# Reshaping a nanobody against a bacterial dehydrogenase

The surface covered by this nanobody was a mostly helical patch, where nonpolar side chains lay beside exposed glutamates. It belonged to a short-chain dehydrogenase from Bacilli, possibly represented here by a single domain. All structures and outcomes below were computed, and none was tested experimentally.

Target sequence: MMACVHDFGIIDDFTSQKNYEDYTPEKYHCISVDDDIISSLNQNLSIMKTYFHTVKNQKYGLAYCGITIIPPESLAIFYETVTSSKFFRKSDELNELASKIVQAAAEQKYMIHYGV

Starting nanobody: QVQLQESGGGLVQAGGSLTLSCAVSGLDPSIRYLGWFRQAPGKEREFVAAISIVLGIKYYTDSVKGRFTISRDNAKNTVFLQMNSLKPEDTAVYYCAAASRAYYLGGIPTGNVDYWGQGTQVTVSS

The two are predicted to dock like this:
């Protein structure tokens, strides 16, 4: 079951020139959220502007099997979706994710997501 | 019940500045955005700026970016719109707004606004 998680972290040294390709969740201090929980959010995240791997590849929502870069302007939608989940009150993972989103927003930083 | 009271409107010459205030009372947990819209004579009400309540993320329509700044006091009682470098096309009634829906499509659609203020007139003369 651990292989079916999404990782979420904060990019301290974001650059628009970089193609984010490496699996380095420790570098971004990622936390993990079960795929079942993230899958329950995907419909509501479909309006959230994101980028896959590089800011040259604008998308919406989270990449299922890839890398998603989440810009600061999208963190309000991300936070609202996470905290409005029916699982939020009882999910330590979603509470950790909400805390990461608050931190990233306060620091005006990009977040990084690794799919399953 | 949410109540919104605007103030600070008036007459100003092009190039001038004006600060609008919105006193907010009765805010409930379902409200996630506070913002400003405007309506020029004969036109539809349009989004100007918003701030997310929890995260403080600020959003602006393209025509005001760099000239207008939305802010909120640390007591969360008042939302401000600082308007600089005003142009005659900024002439409108400005409305404070409160909304529960997430930002998308570059603003808050008017249909997503749950509460409106009464409006304050801003007139920019050439």
């Amino acid at each position: 079951m651990m292989a079916c998680v999404h990782d979420f972290g904060i990019i301290d040294d974001f650059t628009s020139q970089k193609n984010y390709e490496d699996y380095t969740p420790e570098k971004y201090h990622c936390i993990s959220v079960d795929d079942d929980i993230i899958s329950s959010l995907n419909q509501n995240l479909s309006i959230m502007k994101t980028y896959f791997h590089t800011v040259k590849n604008q998308k919406y929502g989270l990449a299922y099997c890839g890398i998603t870069i989440i810009p600061p302007e999208s963190l309000a939608i991300f936070y609202e979706t996470v905290t409005s989940s029916k699982f939020f009150r009882k999910s330590d993972e979603l509470n950790e994710l909400a805390s990461k989103i608050v931190q990233a927003a306060a620091e005006q930083k990009y977040m990084i997501h690794y799919g399953v | 019940q949410v109540q919104l009271q605007e103030s600070g409107g008036g007459l100003v010459q092009a190039g001038g500045s004006l600060t609008l205030s919105c006193a907010v009372s009765g805010l409930d947990p379902s409200i996630r955005y506070l913002g400003w819209f405007r309506q020029a004579p004969g036109k539809e009400r349009e989004f100007v700026a918003a701030i997310s309540i929890v995260l403080g993320i600020k959003y602006y329509t393209d025509s005001v970016k760099g000239r207008f700044t939305i802010s909120r006091d640390n007591a969360k009682n008042t939302v401000f719109l600082q308007m600089n470098s005003l142009k005659p096309e900024d002439t409108a009634v400005y409305y404070c707004a409160a909304a529960s829906r997430a930002y998308y499509l570059g603003g808050i659609p008017t249909g997503n606004v749950d509460y409106w203020g009464q409006g304050t007139q801003v007139t920019v003369s050439s």

Numbering runs sequentially along each chain, without an antibody scheme. At the start, the binder's CDR1 loop met target Ala76, Glu80 and Ser84. CDR2 covered target Leu75, Ala76, Tyr79, Val102 and Ala105 and reached the backbone of Glu73, while CDR3 touched target Ile47 and Ile77.

Every change was made in the binder, and each mutant was compared with the reference, the best design up to that point.

## R32K, S52Y, A99I and A102I

Together, these changes improved predicted binding. In CDR1, Arg32 had rested against target Glu80 and hydrogen-bonded to Ser84; lysine traded that bond for a salt bridge with Glu80. In CDR2, Ser52 had only grazed target Ala76, whereas the longer tyrosine packed against Ala76 and Glu80 and hydrogen-bonded to the glutamate.

In CDR3, position 99 stayed off the target, and Ile102 touched target Ile77 less than alanine had. Binder Tyr33 lost its hydrogen bond to Glu80, and binder Leu55 its contact with target Val102. The new interactions around Glu80 plausibly outweighed these losses, although no single change could be credited. All four were carried forward.

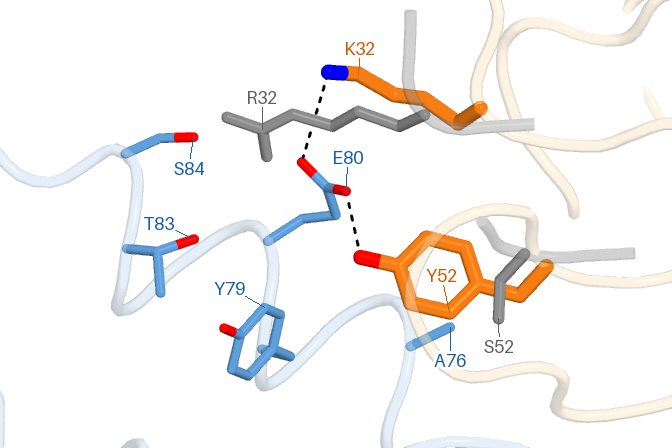
R32K and S52Y near target Ala76, Tyr79, Glu80, Thr83 and Ser84, with old side chains gray, new ones orange and target residues blue. Only one of the repeated predictions is pictured each time, with dashes for its possible hydrogen bonds; the text goes by what most predictions agree on, which may be fewer bonds.

## V54R, L55Y, Y59L and Y104A

Predicted binding was greatly reduced, and the mutant could not be placed reliably on the target. In CDR2, Val54 and Leu55 had packed against target Tyr79, with Leu55 also reaching Ala105, and Tyr59 had hydrogen-bonded to the target's Glu73 backbone. Tyr104 in CDR3 had made only glancing contacts. Added charge and bulk may have disrupted the nonpolar patch, and leucine lacks the hydroxyl of Tyr59, but these effects could not be separated.

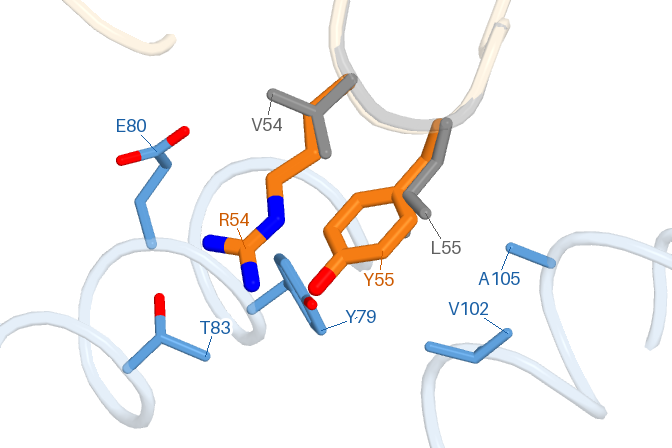
L55Y and V54R, overlaid on the reference pose, near target Tyr79, Glu80, Thr83, Val102 and Ala105.

## P109R

This change improved predicted binding and was kept. Neither proline nor arginine at this CDR3 position touched the target consistently, so the contacts offered no explanation. Replacing proline frees the backbone, which may have let the loop settle differently.

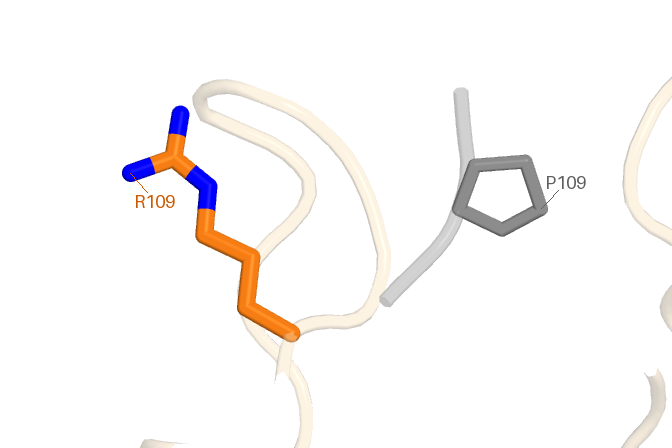
P109R, with the reference overlaid on the mutant's pose and no target residue near enough to show.

## T110A

Predicted binding was essentially unchanged. This CDR3 position had no lasting contact as either threonine or alanine. Binder Ile102 gained packing against target Ile77, to no evident benefit, and the reference kept Thr110.

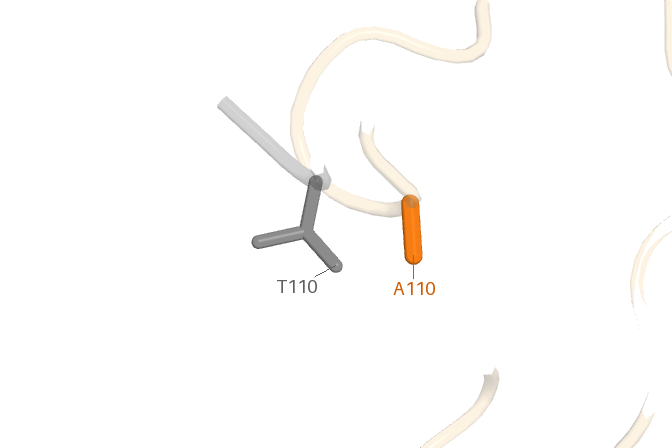
T110A, with no target residue near enough to show.

## I57M

The mutant showed sharply reduced predicted binding. Methionine lay against the same target residues as isoleucine in CDR2: Leu75, Ala76 and Ala105. The contacts therefore did not account for the loss, though a stiff, branched side chain may fit this patch better than a flexible one. Ile57 stayed.

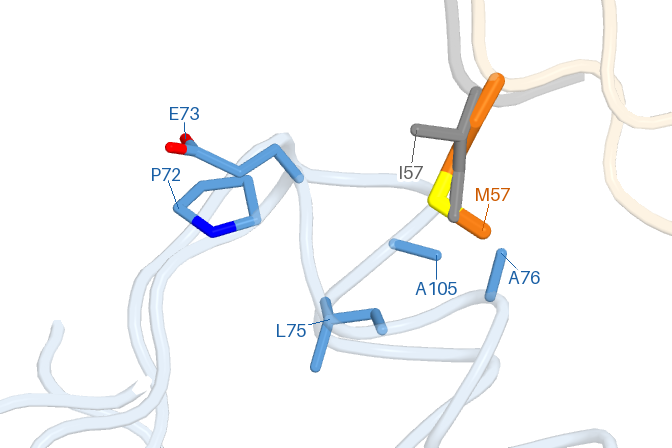
I57M beside target Pro72, Glu73, Leu75, Ala76 and Ala105.

## K32D

Here predicted binding was strongly reduced. Lys32 had formed a salt bridge with target Glu80, and aspartate put a negative charge beside that carboxylate instead. Exchanging attraction for repulsion was the likely cause, and new packing between binder Leu105 and target Ile47 did not compensate. The lysine was retained.

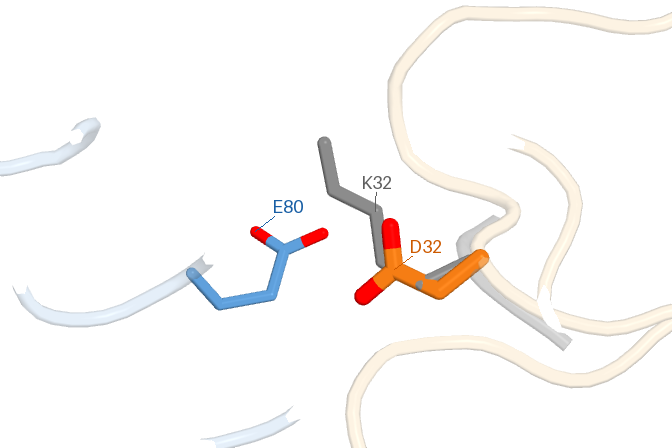
K32D beside target Glu80.

## Y52M, I102L, Y103R and L105F

This combination greatly reduced predicted binding and yielded no dependable complex. Methionine could not reproduce the hydrogen bond from Tyr52 to target Glu80. In CDR3, Tyr103 had packed against target Ile47, Ile102 had brushed Ile47 and Ile77, and Leu105 had made no regular contact. Losing either tyrosine could have mattered, and none of the changes was kept.

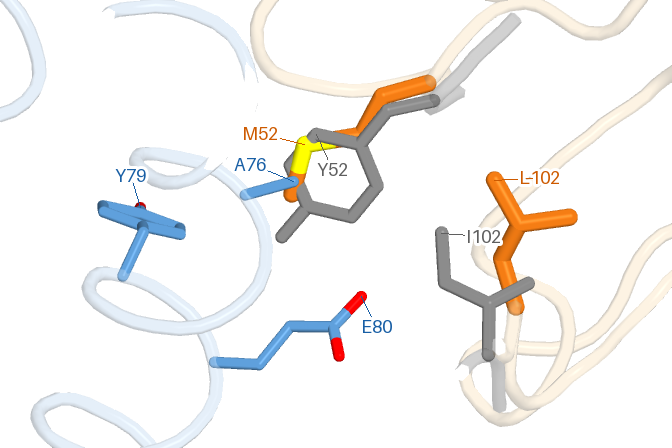
Y52M and I102L, with target Ala76, Tyr79 and Glu80.

## Y52R

On its own, this change reduced predicted binding severely, leaving the nanobody's position uncertain. Arginine might seem a natural partner for target Glu80, but Tyr52 had both hydrogen-bonded to that residue and laid a ring against it and Ala76. Positive charge apparently could not replace that geometry, so tyrosine remained.

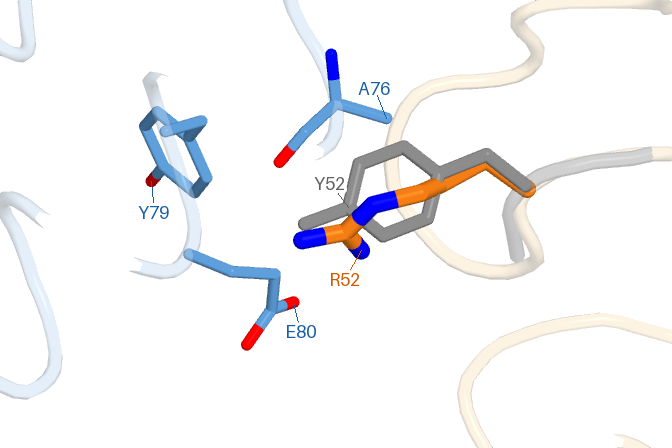
Y52R, overlaid on the reference pose, near target Ala76, Tyr79 and Glu80.

## Y104G

Predicted binding improved with this change. Tyr104 in CDR3 had only skimmed target Ile47 and Tyr60, and glycine kept just a faint contact with Ile47. No new contact explained the gain; removing a bulky, little-used ring may have helped the loop fit. This mutant became the reference.

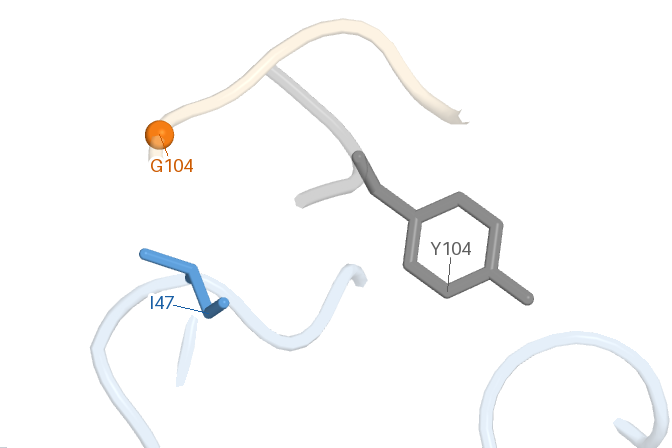
Y104G near target Ile47, with the reference overlaid on the mutant's pose.

## Y52D

A large reduction in predicted binding followed, with no trustworthy pose. Aspartate removed the ring that had covered target Ala76 and the hydroxyl that had bonded to Glu80. It probably also brought like charges together. The change was discarded.

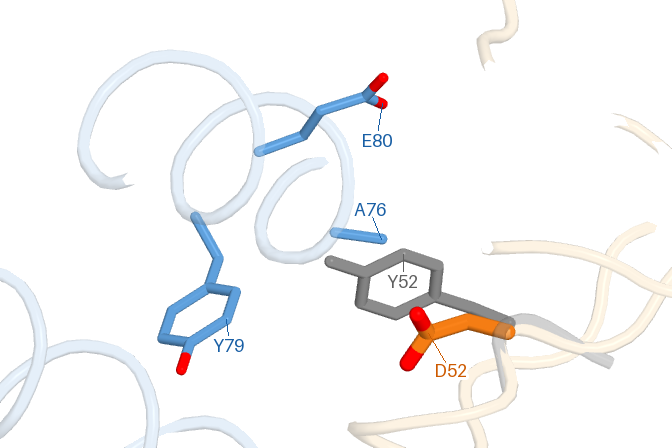
Y52D with target Ala76, Tyr79 and Glu80.

## Y59R

Predicted binding was much reduced. Tyr59 had packed against target Glu73 and hydrogen-bonded to its backbone, whereas arginine only grazed Glu73 and Ile77 and formed no salt bridge. A rigid ring presenting a hydroxyl to the main chain seemed more useful here than an opposite charge, and Tyr59 stayed.

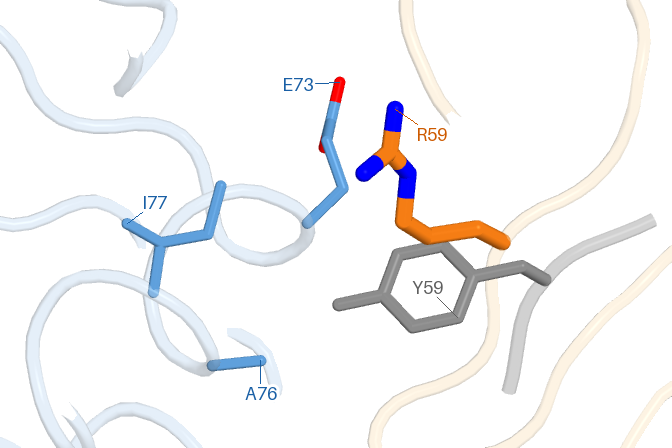
Y59R beside target Glu73, Ala76 and Ile77.

## K32P, Y33L, L55F and Y103R

These changes left predicted binding greatly reduced and the binding mode unresolved. Proline removed the charge that had paired Lys32 with target Glu80 and may have distorted CDR1. Tyr33 had rested on target Ala76, Leu55 on Tyr79 and Ala105, and Tyr103 lightly on Ile47. With so much of the interface altered, no one cause stood out, and the reference was retained.

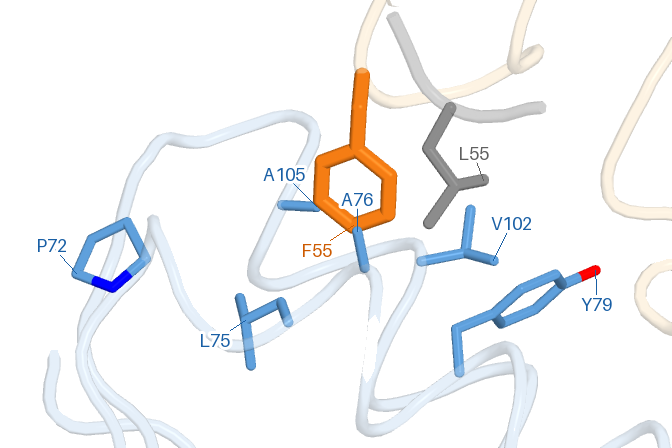
L55F among target Pro72, Leu75, Ala76, Tyr79, Val102 and Ala105.

## V54I, K58T, G104S and T110A

Predicted binding remained about the same. Ile54 packed against target Tyr79 as valine had, Ser104 lightly touched target Ile47 and Ile77, and positions 58 and 110 stayed clear. Binder Ile102 gained contact with target Ala76, while binder Leu105 lost target Tyr60. Conservative or peripheral changes thus seemed tolerable as a group, but they were not adopted.

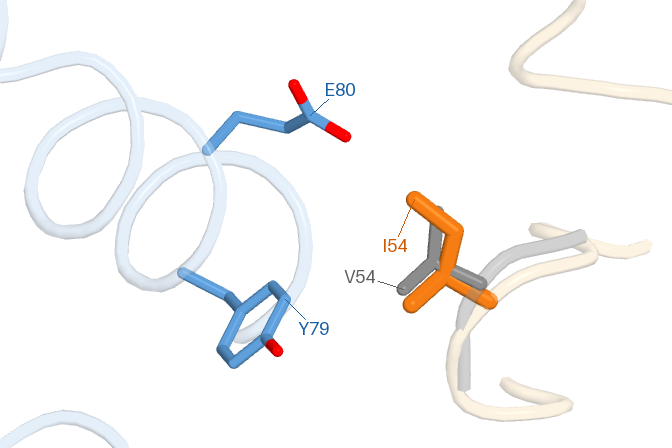
V54I beside target Tyr79 and Glu80.

## L55G, Y59W, G104S and L105Y

The result was heavily reduced predicted binding, without a credible pose. Glycine removed the side chain that had covered target Tyr79 and Ala105, and tryptophan lacked the hydroxyl of Tyr59, which had bonded to the target's Glu73 backbone. Tyrosine enlarged binder Leu105, which had packed against target Ile47 and Tyr60. G104S, at a position that had only brushed Ile47, was the least likely cause, having been tolerated in the previous mutant. The reference stood.

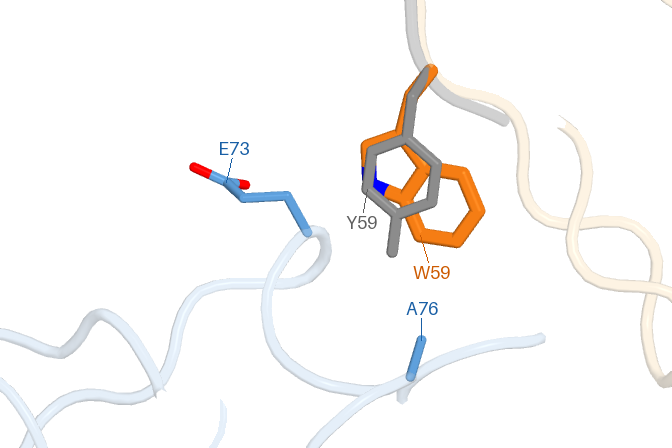
Y59W, overlaid on the reference pose, near target Glu73 and Ala76.

## L55M

Methionine reduced predicted binding. It preserved leucine's contacts with target Tyr79 and Ala105 and added Val102, so the loss was not evident from the contacts. Leucine's branched shape may simply have fitted better, and it was kept.

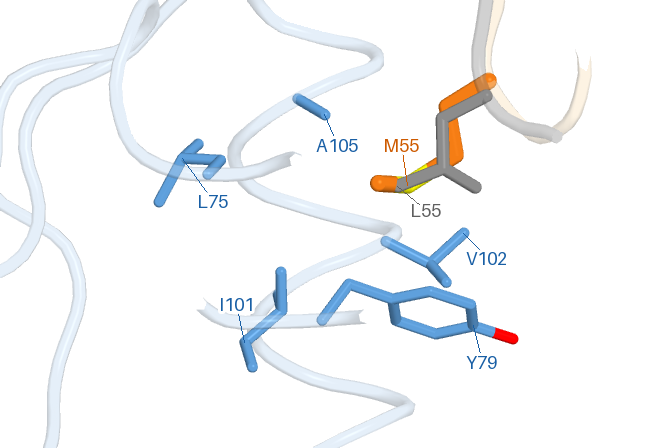
L55M among target Leu75, Tyr79, Ile101, Val102 and Ala105.

## Y52F

This small chemical change greatly reduced predicted binding. Phenylalanine still packed against target Ala76 and Glu80 and also reached Tyr79, while binder Leu55 gained target Val102. The hydrogen bond to Glu80, however, was gone. Because only the hydroxyl had been removed, that bond appeared to be central. Tyr52 remained.

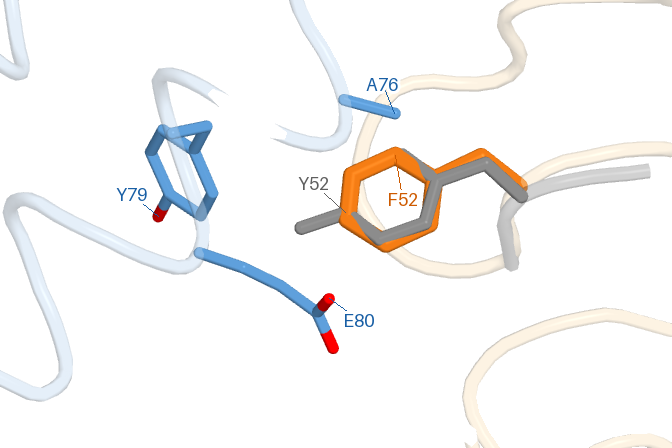
Y52F beside target Ala76, Tyr79 and Glu80.

## The resulting design

The best design carried R32K, S52Y, A99I, A102I, Y104G and P109R. Its predicted binding was greatly improved over the start, although the modelled interface was only moderately certain.

Final nanobody: QVQLQESGGGLVQAGGSLTLSCAVSGLDPSIKYLGWFRQAPGKEREFVAAIYIVLGIKYYTDSVKGRFTISRDNAKNTVFLQMNSLKPEDTAVYYCAAISRIYGLGGIRTGNVDYWGQGTQVTVSS

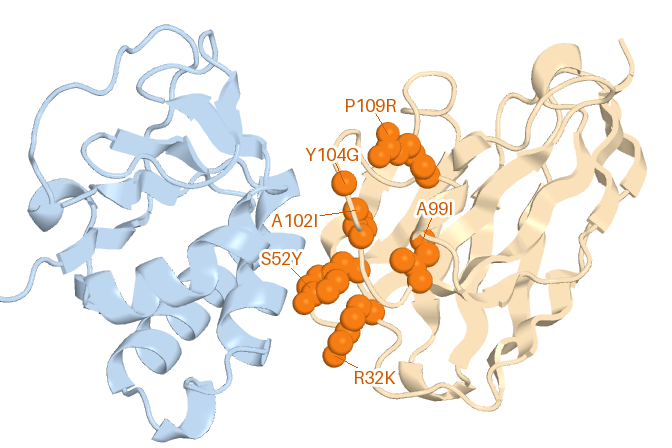
The final complex, with the target pale blue, the binder pale orange and side chains that differ from the start as orange spheres.

## What this target wants from a binder

The predictions favored two partners for target Glu80: a positive side chain at binder position 32 and a tyrosine at 52, supplying both ring and hydroxyl. They also favored binder Tyr59 against the target's Glu73 backbone.

The patch formed by target Leu75, Ala76, Tyr79 and Ala105 suited branched, nonpolar side chains at binder positions 54, 55 and 57, with binder Tyr33 also resting on Ala76. In CDR3, Leu105 covered target Ile47 and Tyr60, while glycine at 104 and arginine at 109 were favored for reasons the contacts left open.

The models argued against negative charge near Glu80, arginine in place of Tyr52 or Tyr59, and methionine at 55 or 57. Extra packing did not make up for a lost salt bridge or hydrogen bond to Glu80.